Side-chain changes in a minibinder against a Polaribacter lipocalin-like protein

The target was a lipocalin-like domain-containing protein from Polaribacter, possibly represented here by just one of its domains.

Target sequence: MKNIFKLLFVTLLLVMACQSTSIKNEDVLGSWIDLSEAKLNFTLLENGVARSDNMETLLYQKWELKGDSLILTMKSIGNGASSIDKMAYKIEMPNSNKMILFTEYGSNEYLKKE

Starting minibinder sequence: MVSNDLKRAVYFLVRLLKAGAYEEVIHELQGMSKKEIIKIFYELLEEASEKKKKRIKKFLKKLEKDGDSVSAVEILQFLESLIKEDQ

Structure prediction before any mutation:
């Protein structure tokens, strides 16, 4: 009884690991067009460099991929003040040209610019 | 019950959100104190539908407990989700 449960648990963990497809750094590189009304377009470059493509008050600076999380470092500017914040998003890529970033409140979809 | 200045600020932010002027919302939020942001959310709570009140109360608890770690971007994302719920 106990040995069967341990074997099933180990097998389940192995199946989860085999089914988990890690998103790699090279997969997220490029320019991404925000499909939402916000239109917050950004580019992810080599060496963890990020930039905003069409924004002046929200400046993406850095990115890091940790497992299923994309961490973006952003500078927000307004009313004579600025702050730098790290935002962690769960990331999914249904294909090489589509990125989905999830927040606690919803998700945003992006298409890779050609 | 609530000052006219606060109501005007809330109306202005909601108008910006509905117009998709998200950079302008970031601009306004960045300059606000935690206390000012919390007051705005209490005003939103007063005018919200019953469905939205539960979500706003939950976000208010986060702001009151952990507001220094809640960025303007996260506040914008929450506000956007409230607007999308009407559609």
């Amino acid at each position: 009884m106990k040995n069967i449960f341990k074997l099933l648990f180990v097998t389940l963990l192995l199946v989860m690991a085999c089914q988990s497809t890690s998103i790699k750094n090279e997969d997220v590189l490029g320019s991404w067009i925000d499909l939402s009304e916000a239109k917050l377009n950004f580019t992810l470059l080599e060496n963890g460099v990020a930039r905003s493509d069409n924004m002046e008050t929200l400046l993406y600076q850095k990115w890091e991929l940790k497992g299923d999380s994309l961490i973006l470092t952003m500078k927000s500017i307004g009313n004579g003040a600025s702050s730098i914040d790290k935002m962690a998003y769960k990331i999914e890529m249904p294909n090489s040209n589509k990125m989905i970033l999830f927040t606690e409140y919803g998700s945003n979809e992006y298409l890779k610019k050609e | 019950m609530v000052s006219n200045d606060l109501k005007r600020a809330v109306y202005f932010l909601v108008r910006l959100l509905k117009a998709g002027a998200y950079e302008e919302v970031i601009h306004e939020l960045q300059g606000m104190s935690k206390k000012e942001i919390i007051k705005i959310f209490y005003e939103l709570l007063e005018e919200a539908s019953e469905k939205k009140k539960k979500r706003i109360k939950k976000f208010l608890k986060k702001l009151e407990k952990d507001g220094d770690s809640v960025s303007a971007v996260e506040i914008l994302q929450f506000l956007e989700s409230l607007i999308k719920e009407d559609q």

All structures and effects on binding described here were computed from models of the complex, and none was measured.

(1) The F59M change, in helix 4 of the binder, left predicted binding essentially unchanged. Phe59 had rested against the target's Tyr105, a loop residue, and methionine did the same. A flexible nonpolar side chain apparently covered this part of the tyrosine about as well as an aromatic ring. The starting design was retained.

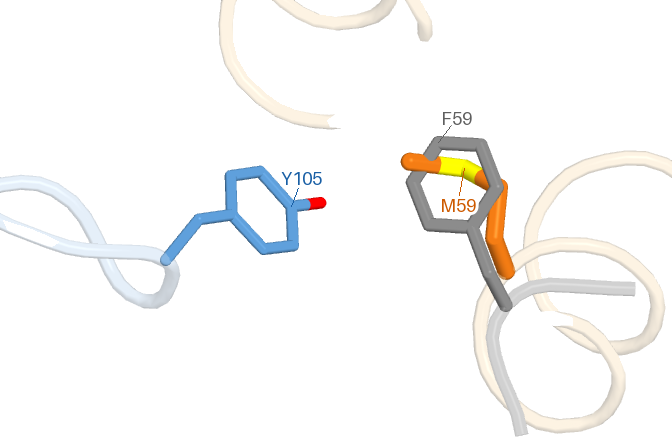
The F59M change beside target Tyr105, with the old side chain in gray, the new one in orange and the target's residues in blue. Dashes in these pictures mark polar contacts in a single prediction; some don't hold up in repeat predictions, and the text doesn't count them.

(2) With I26V, in helix 2, computed binding went down. Ile26 had only grazed the target's Thr57 and Ser76, and the valine variant could not be placed on the target with confidence. Shortening a side chain that was already at the limit of its reach may have left a gap, although there was no reliable structure to confirm this. The change was dropped.

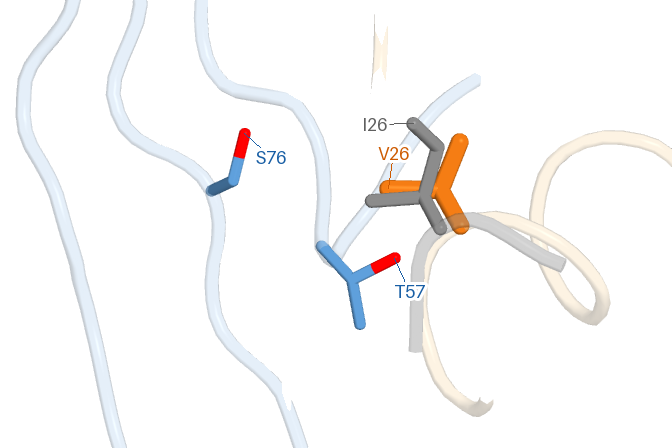
The I26V change, shown with target Thr57 and Ser76.

(3) Predicted binding was improved by I26H. Where isoleucine had made marginal contact, His26 lay against the target's Met55, Thr57, Leu58 and Ser76 and formed hydrogen bonds with Thr57 and Ser76. Histidine offers both a flat ring for packing and nitrogens for hydrogen bonding, which probably suited this mixture of nonpolar and hydroxyl-bearing residues.

Elsewhere, binder Arg55 gained a hydrogen bond to the backbone of target Tyr105, binder Glu80 gained one to target Ser36, and binder Glu74 reached target Met87. The backbones of binder Glu23 and His27 lost hydrogen bonds to target Thr57 and Asn79, respectively, and binder Gln30 lost contact with target Ser82. This variant became the best design so far.

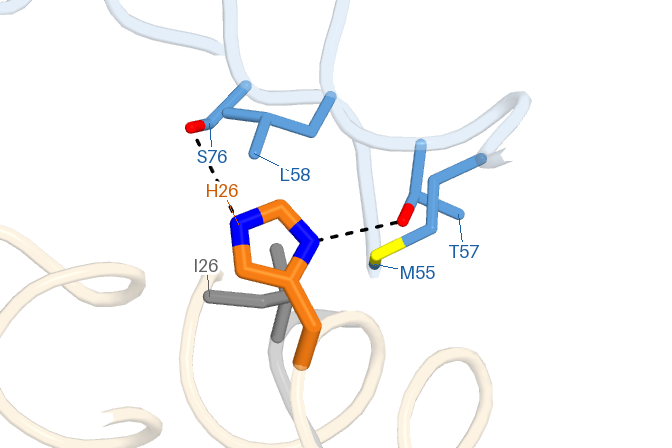
The I26H change among target Met55, Thr57, Leu58 and Ser76.

(4) V73S, in helix 5, was predicted to be severely damaging. Val73 had been seated against Leu58 and Met74, hydrophobic residues on the target's strands, whereas the serine variant yielded no dependable model of the complex. A small hydroxyl-bearing side chain would cover less of this patch and find little there to hydrogen bond with, which may account for the loss. Valine was kept.

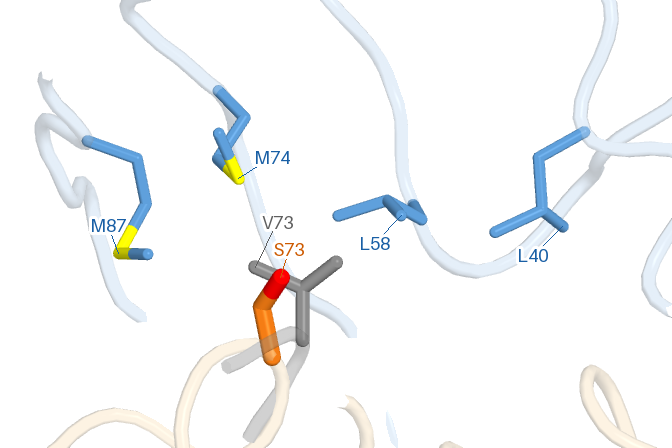
The V73S change, with target Leu40, Leu58, Met74 and Met87.

(5) H26L made predicted binding much weaker. Leucine still touched the target's Leu58 and Ser76, but it lacked the histidine's packing against Met55 and Thr57 and could form none of its side-chain hydrogen bonds. Farther away, binder Arg55, Val73 and Glu74 lost their respective contacts with target Tyr105, Leu58 and Met87. Together with the isoleucine and valine results, this suggested that hydrophobic bulk alone served position 26 poorly. His26 stayed.

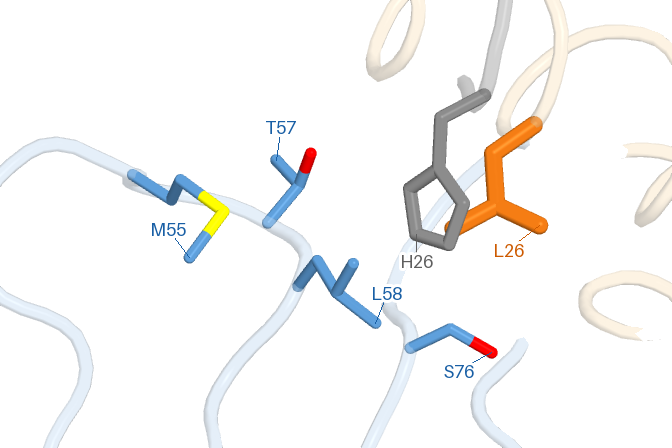
The H26L change, with target Met55, Thr57, Leu58 and Ser76.

(6) Computed binding also went down with H26N. Asparagine preserved the hydrogen bond to target Ser76, but not the one to Thr57 or the packing of the ring. Nearby, binder His27 stopped packing on target Asn79 and exchanged one form of hydrogen bond to it for another. Binder Gln30 regained contact with target Ser82, while binder Tyr22 lost contact with target Glu37. The smaller amide thus seemed to supply only part of what histidine offered, and it was not adopted.

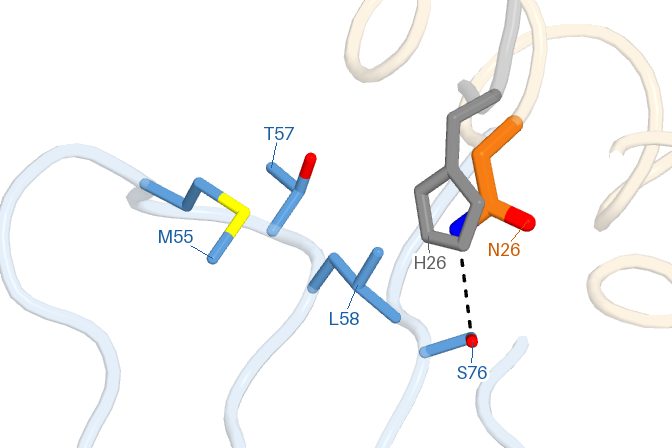
The H26N change, with target Met55, Thr57, Leu58 and Ser76.

(7) For F78K, in helix 5, computed binding went down sharply. Phe78 had packed against the target's Tyr105, and with lysine in its place the binder had no well-defined position on the target. Exchanging a rigid ring for a flexible, charged chain may have removed a surface on which the tyrosine rested. The variant was discarded.

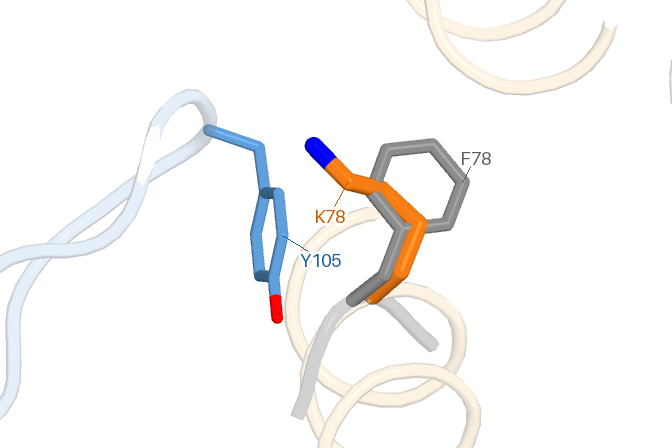
The F78K change near target Tyr105, with the variant superimposed on the earlier design's pose.

(8) F78I likewise gave much weaker predicted binding. Isoleucine touched target Tyr105 just as phenylalanine had, so the contacts alone did not explain the result. Since both a charged and an aliphatic replacement fared badly, the size or flat shape of the ring may have mattered, either against the tyrosine or within the binder's own fold. Phe78 remained.

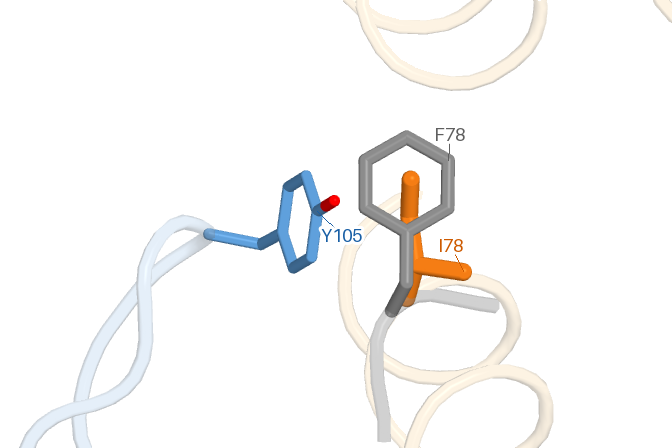
The F78I change beside target Tyr105.

(9) F59I was predicted to be tolerated, with no clear gain or loss. Isoleucine took over the phenylalanine's contact with target Tyr105. The adjacent binder residue Lys58 also came to lie against Tyr105 and hydrogen bonded to the backbone of target Glu104, while binder Glu23 lost a hydrogen bond to the backbone of target Thr57. Position 59 therefore appeared to accept varied nonpolar shapes, unlike position 78, even though both faced the same tyrosine. The best design so far still carried Phe59.

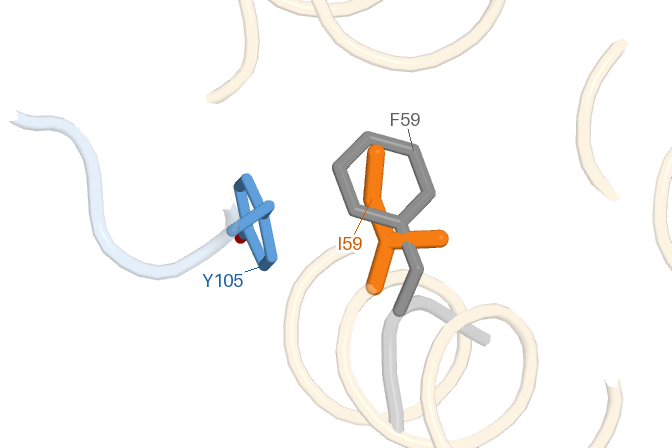
The F59I change beside target Tyr105.

(10) Predicted binding was greatly reduced by Q77Y, in helix 5. Gln77 had fitted against the target's Leu40 and Tyr89 and hydrogen bonded to Tyr89. No trustworthy complex was obtained with tyrosine. Its large, rigid ring may not have fitted a space in which the slender glutamine could both pack and position its amide. The change was rejected.

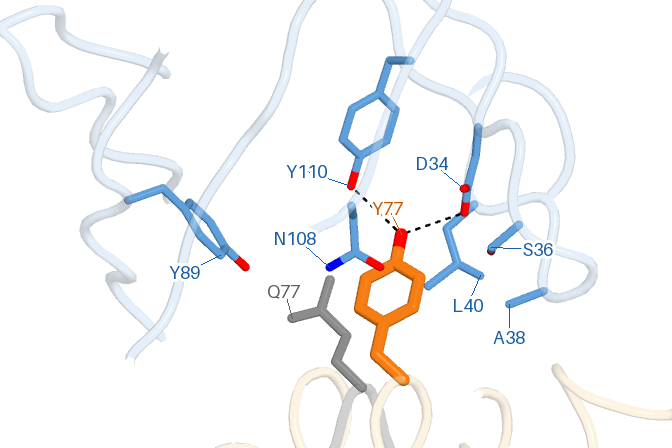
The Q77Y change, with surrounding target residues including Leu40, Tyr89 and Asn108.

(11) G31W, in helix 2, was predicted to be highly damaging. Gly31 had been in light contact with the target's Gly78, Asn79 and Ala81, and the tryptophan variant could not be docked reliably. The lack of a side chain probably allowed the helix to approach this stretch of the target, leaving no room for an indole ring. Light contact was thus not necessarily a sign of space to fill. Glycine was retained.

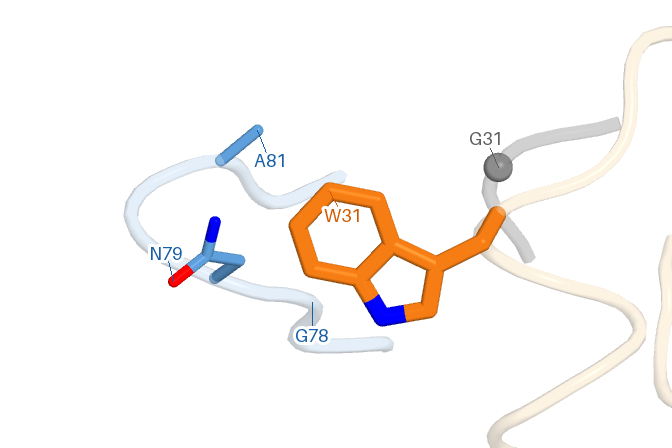
The G31W change, with target Gly78, Asn79 and Ala81.

(12) With E74H, in helix 5, predicted binding was weaker. The binder's Glu74 had packed against target Met87 and Tyr105. Histidine kept the Met87 contact but left Tyr105, instead packing on and hydrogen bonding to target Tyr89. At the same time, binder Gln77 lost its own hydrogen bond to Tyr89. The new bond therefore seemed merely to replace an existing one, at the cost of the Tyr105 contact. Glu74 was kept.

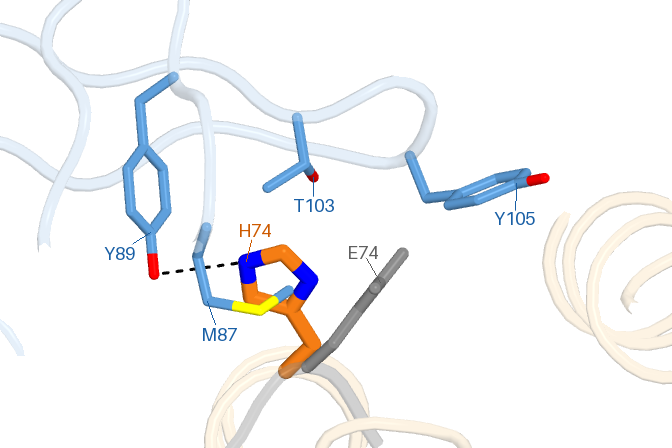
The E74H change, with target Met87, Tyr89, Thr103 and Tyr105.

(13) Computed binding went down with V73F. Phenylalanine maintained the valine's contacts with target Leu58 and Met74 and additionally reached Leu40, so no missing contact accounted for the result. The larger ring may have crowded the patch or held the helix slightly away from it. Taken with the serine variant, this pointed to a preference for a compact hydrophobic residue, and Val73 stayed.

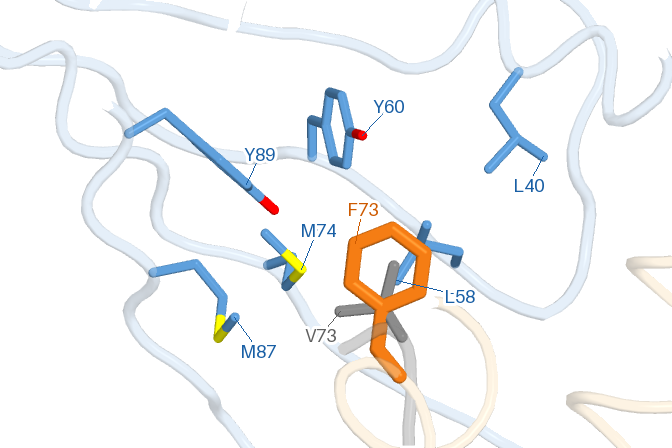
The V73F change, with nearby target residues including Leu40, Leu58 and Met74.

(14) E74S reduced predicted binding. Serine scarcely reached target Met87 and made no contact with Tyr105, both of which the glutamate had packed against. A new contact between binder Glu23 and target Glu56 did not make up the difference. Both replacements at binder position 74 had lost Tyr105, suggesting that glutamate was useful for its reach across the two target residues. The change was not carried forward.

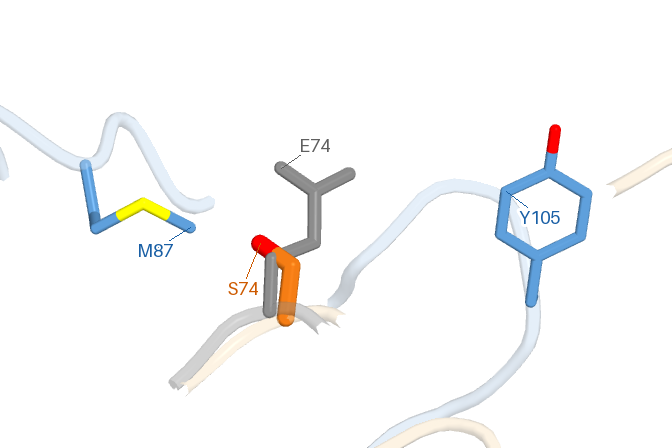
The E74S change, with target Met87 and Tyr105.

(15) H27W, in helix 2, was predicted to be advantageous. Like histidine, tryptophan lay against the target's Thr57, Gly78 and Asn79, although it gave up the hydrogen bond to the Asn79 backbone. One helical turn away, binder Gly31 gained a backbone-to-backbone hydrogen bond with target Gly78. The broader ring may have covered this surface more fully and helped seat the helix against it. The variant, carrying I26H/H27W, became the best design so far.

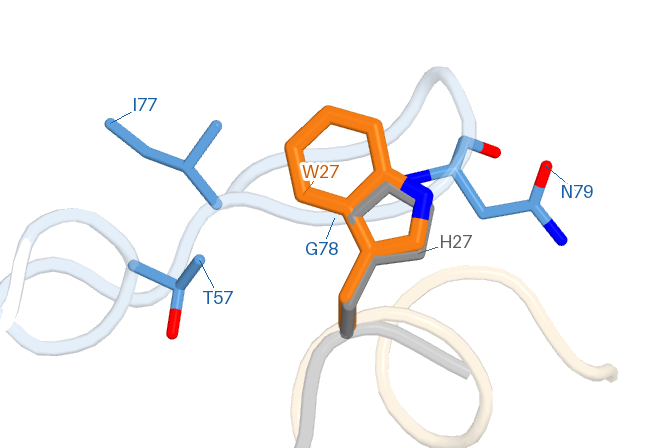
The H27W change, with target Thr57, Ile77, Gly78 and Asn79.

(16) With E23D, in helix 2, predicted binding was much stronger. Glu23 had packed on the target's Met55 and Thr57 and hydrogen bonded to the backbone of Glu56 and Thr57. Asp23 kept these interactions, added packing against Glu56, and made further hydrogen bonds to Thr57 through both its side chain and its backbone.

The carboxylate remained near the like charge of target Glu56, so relief of repulsion was an unlikely explanation. More plausibly, the shorter side chain drew the helix closer to the loop. In keeping with this, binder His26 packed on target Met55 and hydrogen bonded to the Thr57 backbone in the new model. Binder Val73 also reached target Met87, while binder Lys84 lost a hydrogen bond to target Asn108. The change was added to the best design so far.

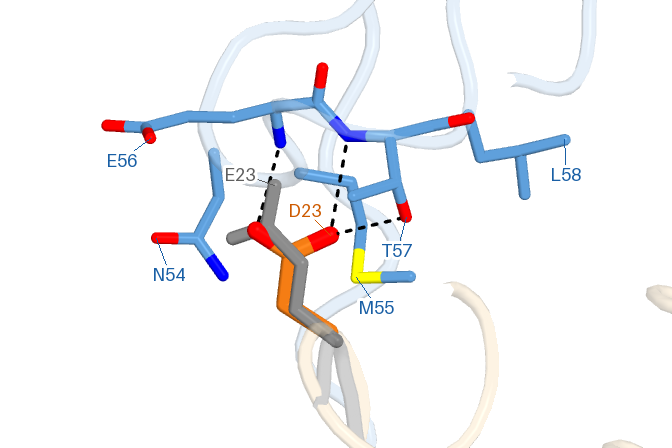
The E23D change beside the target segment from Asn54 to Leu58.

(17) Q30M, in helix 2, lowered computed binding. Gln30 had lain along the target's Ser76, Ile77, Gly78 and Ala81 and hydrogen bonded to Ser83. Methionine kept most of this packing, trading Ile77 for Ser82, but lost the hydrogen bond. Also lost were the backbone bond between binder Gly31 and target Gly78, and the contacts of binder His26 and Val73 with target Met55 and Met87, respectively. Because the two side chains are similar in length, the amide was probably what held this part of the helix in place. Gln30 was retained.

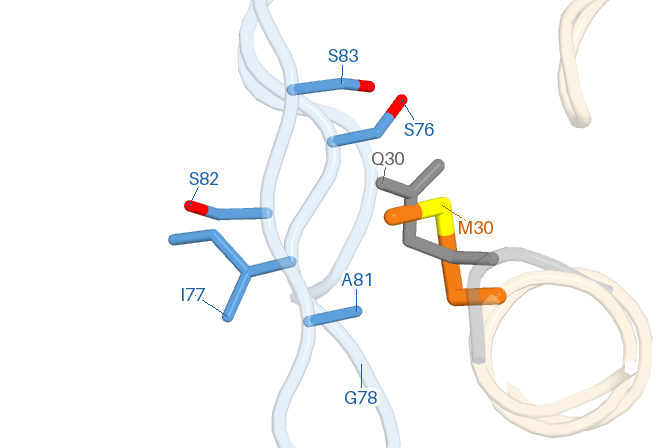
The Q30M change, with target Ser76, Ile77, Gly78, Ala81, Ser82 and Ser83.

The best design overall carried E23D/I26H/H27W. Its interface was modelled with confidence, and its predicted binding was much stronger than that of the starting design.

Final sequence: MVSNDLKRAVYFLVRLLKAGAYDEVHWELQGMSKKEIIKIFYELLEEASEKKKKRIKKFLKKLEKDGDSVSAVEILQFLESLIKEDQ

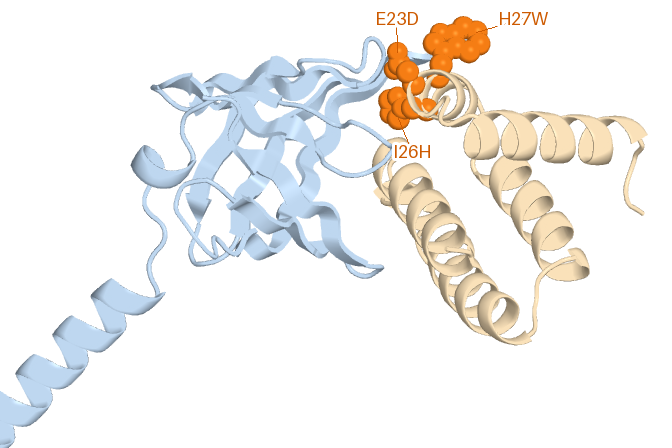
The final complex, with the target in pale blue, the binder in pale orange and the side chains that differ from the start as orange spheres.

The predictions favored a binder whose helix 2 sat close against target residues 55–58 and 76–83, combining packing with hydrogen bonds. This meant a short aspartate at binder position 23 for the Glu56–Thr57 loop, histidine at 26 for Thr57 and Ser76, a broad tryptophan ring at 27, and glutamine at 30 for Ser83. Glycine at 31 left room for the backbones to meet. Aliphatic residues or asparagine at 26, methionine at 30 and tryptophan at 31 were disfavored.

In helix 5, the models preferred a compact hydrophobic valine at 73 for the target's Leu58, Met74 and Met87, and a long glutamate at 74 spanning Met87 and Tyr105. They also favored glutamine at 77 for Tyr89 and an aromatic phenylalanine at 78 against Tyr105. Position 59 in helix 4 was more permissive, accepting each nonpolar residue tried. The changes to avoid, by these predictions, were a small polar residue at 73, a larger ring at 73 or 77, side chains at 74 that abandoned Tyr105, and loss of the ring at 78.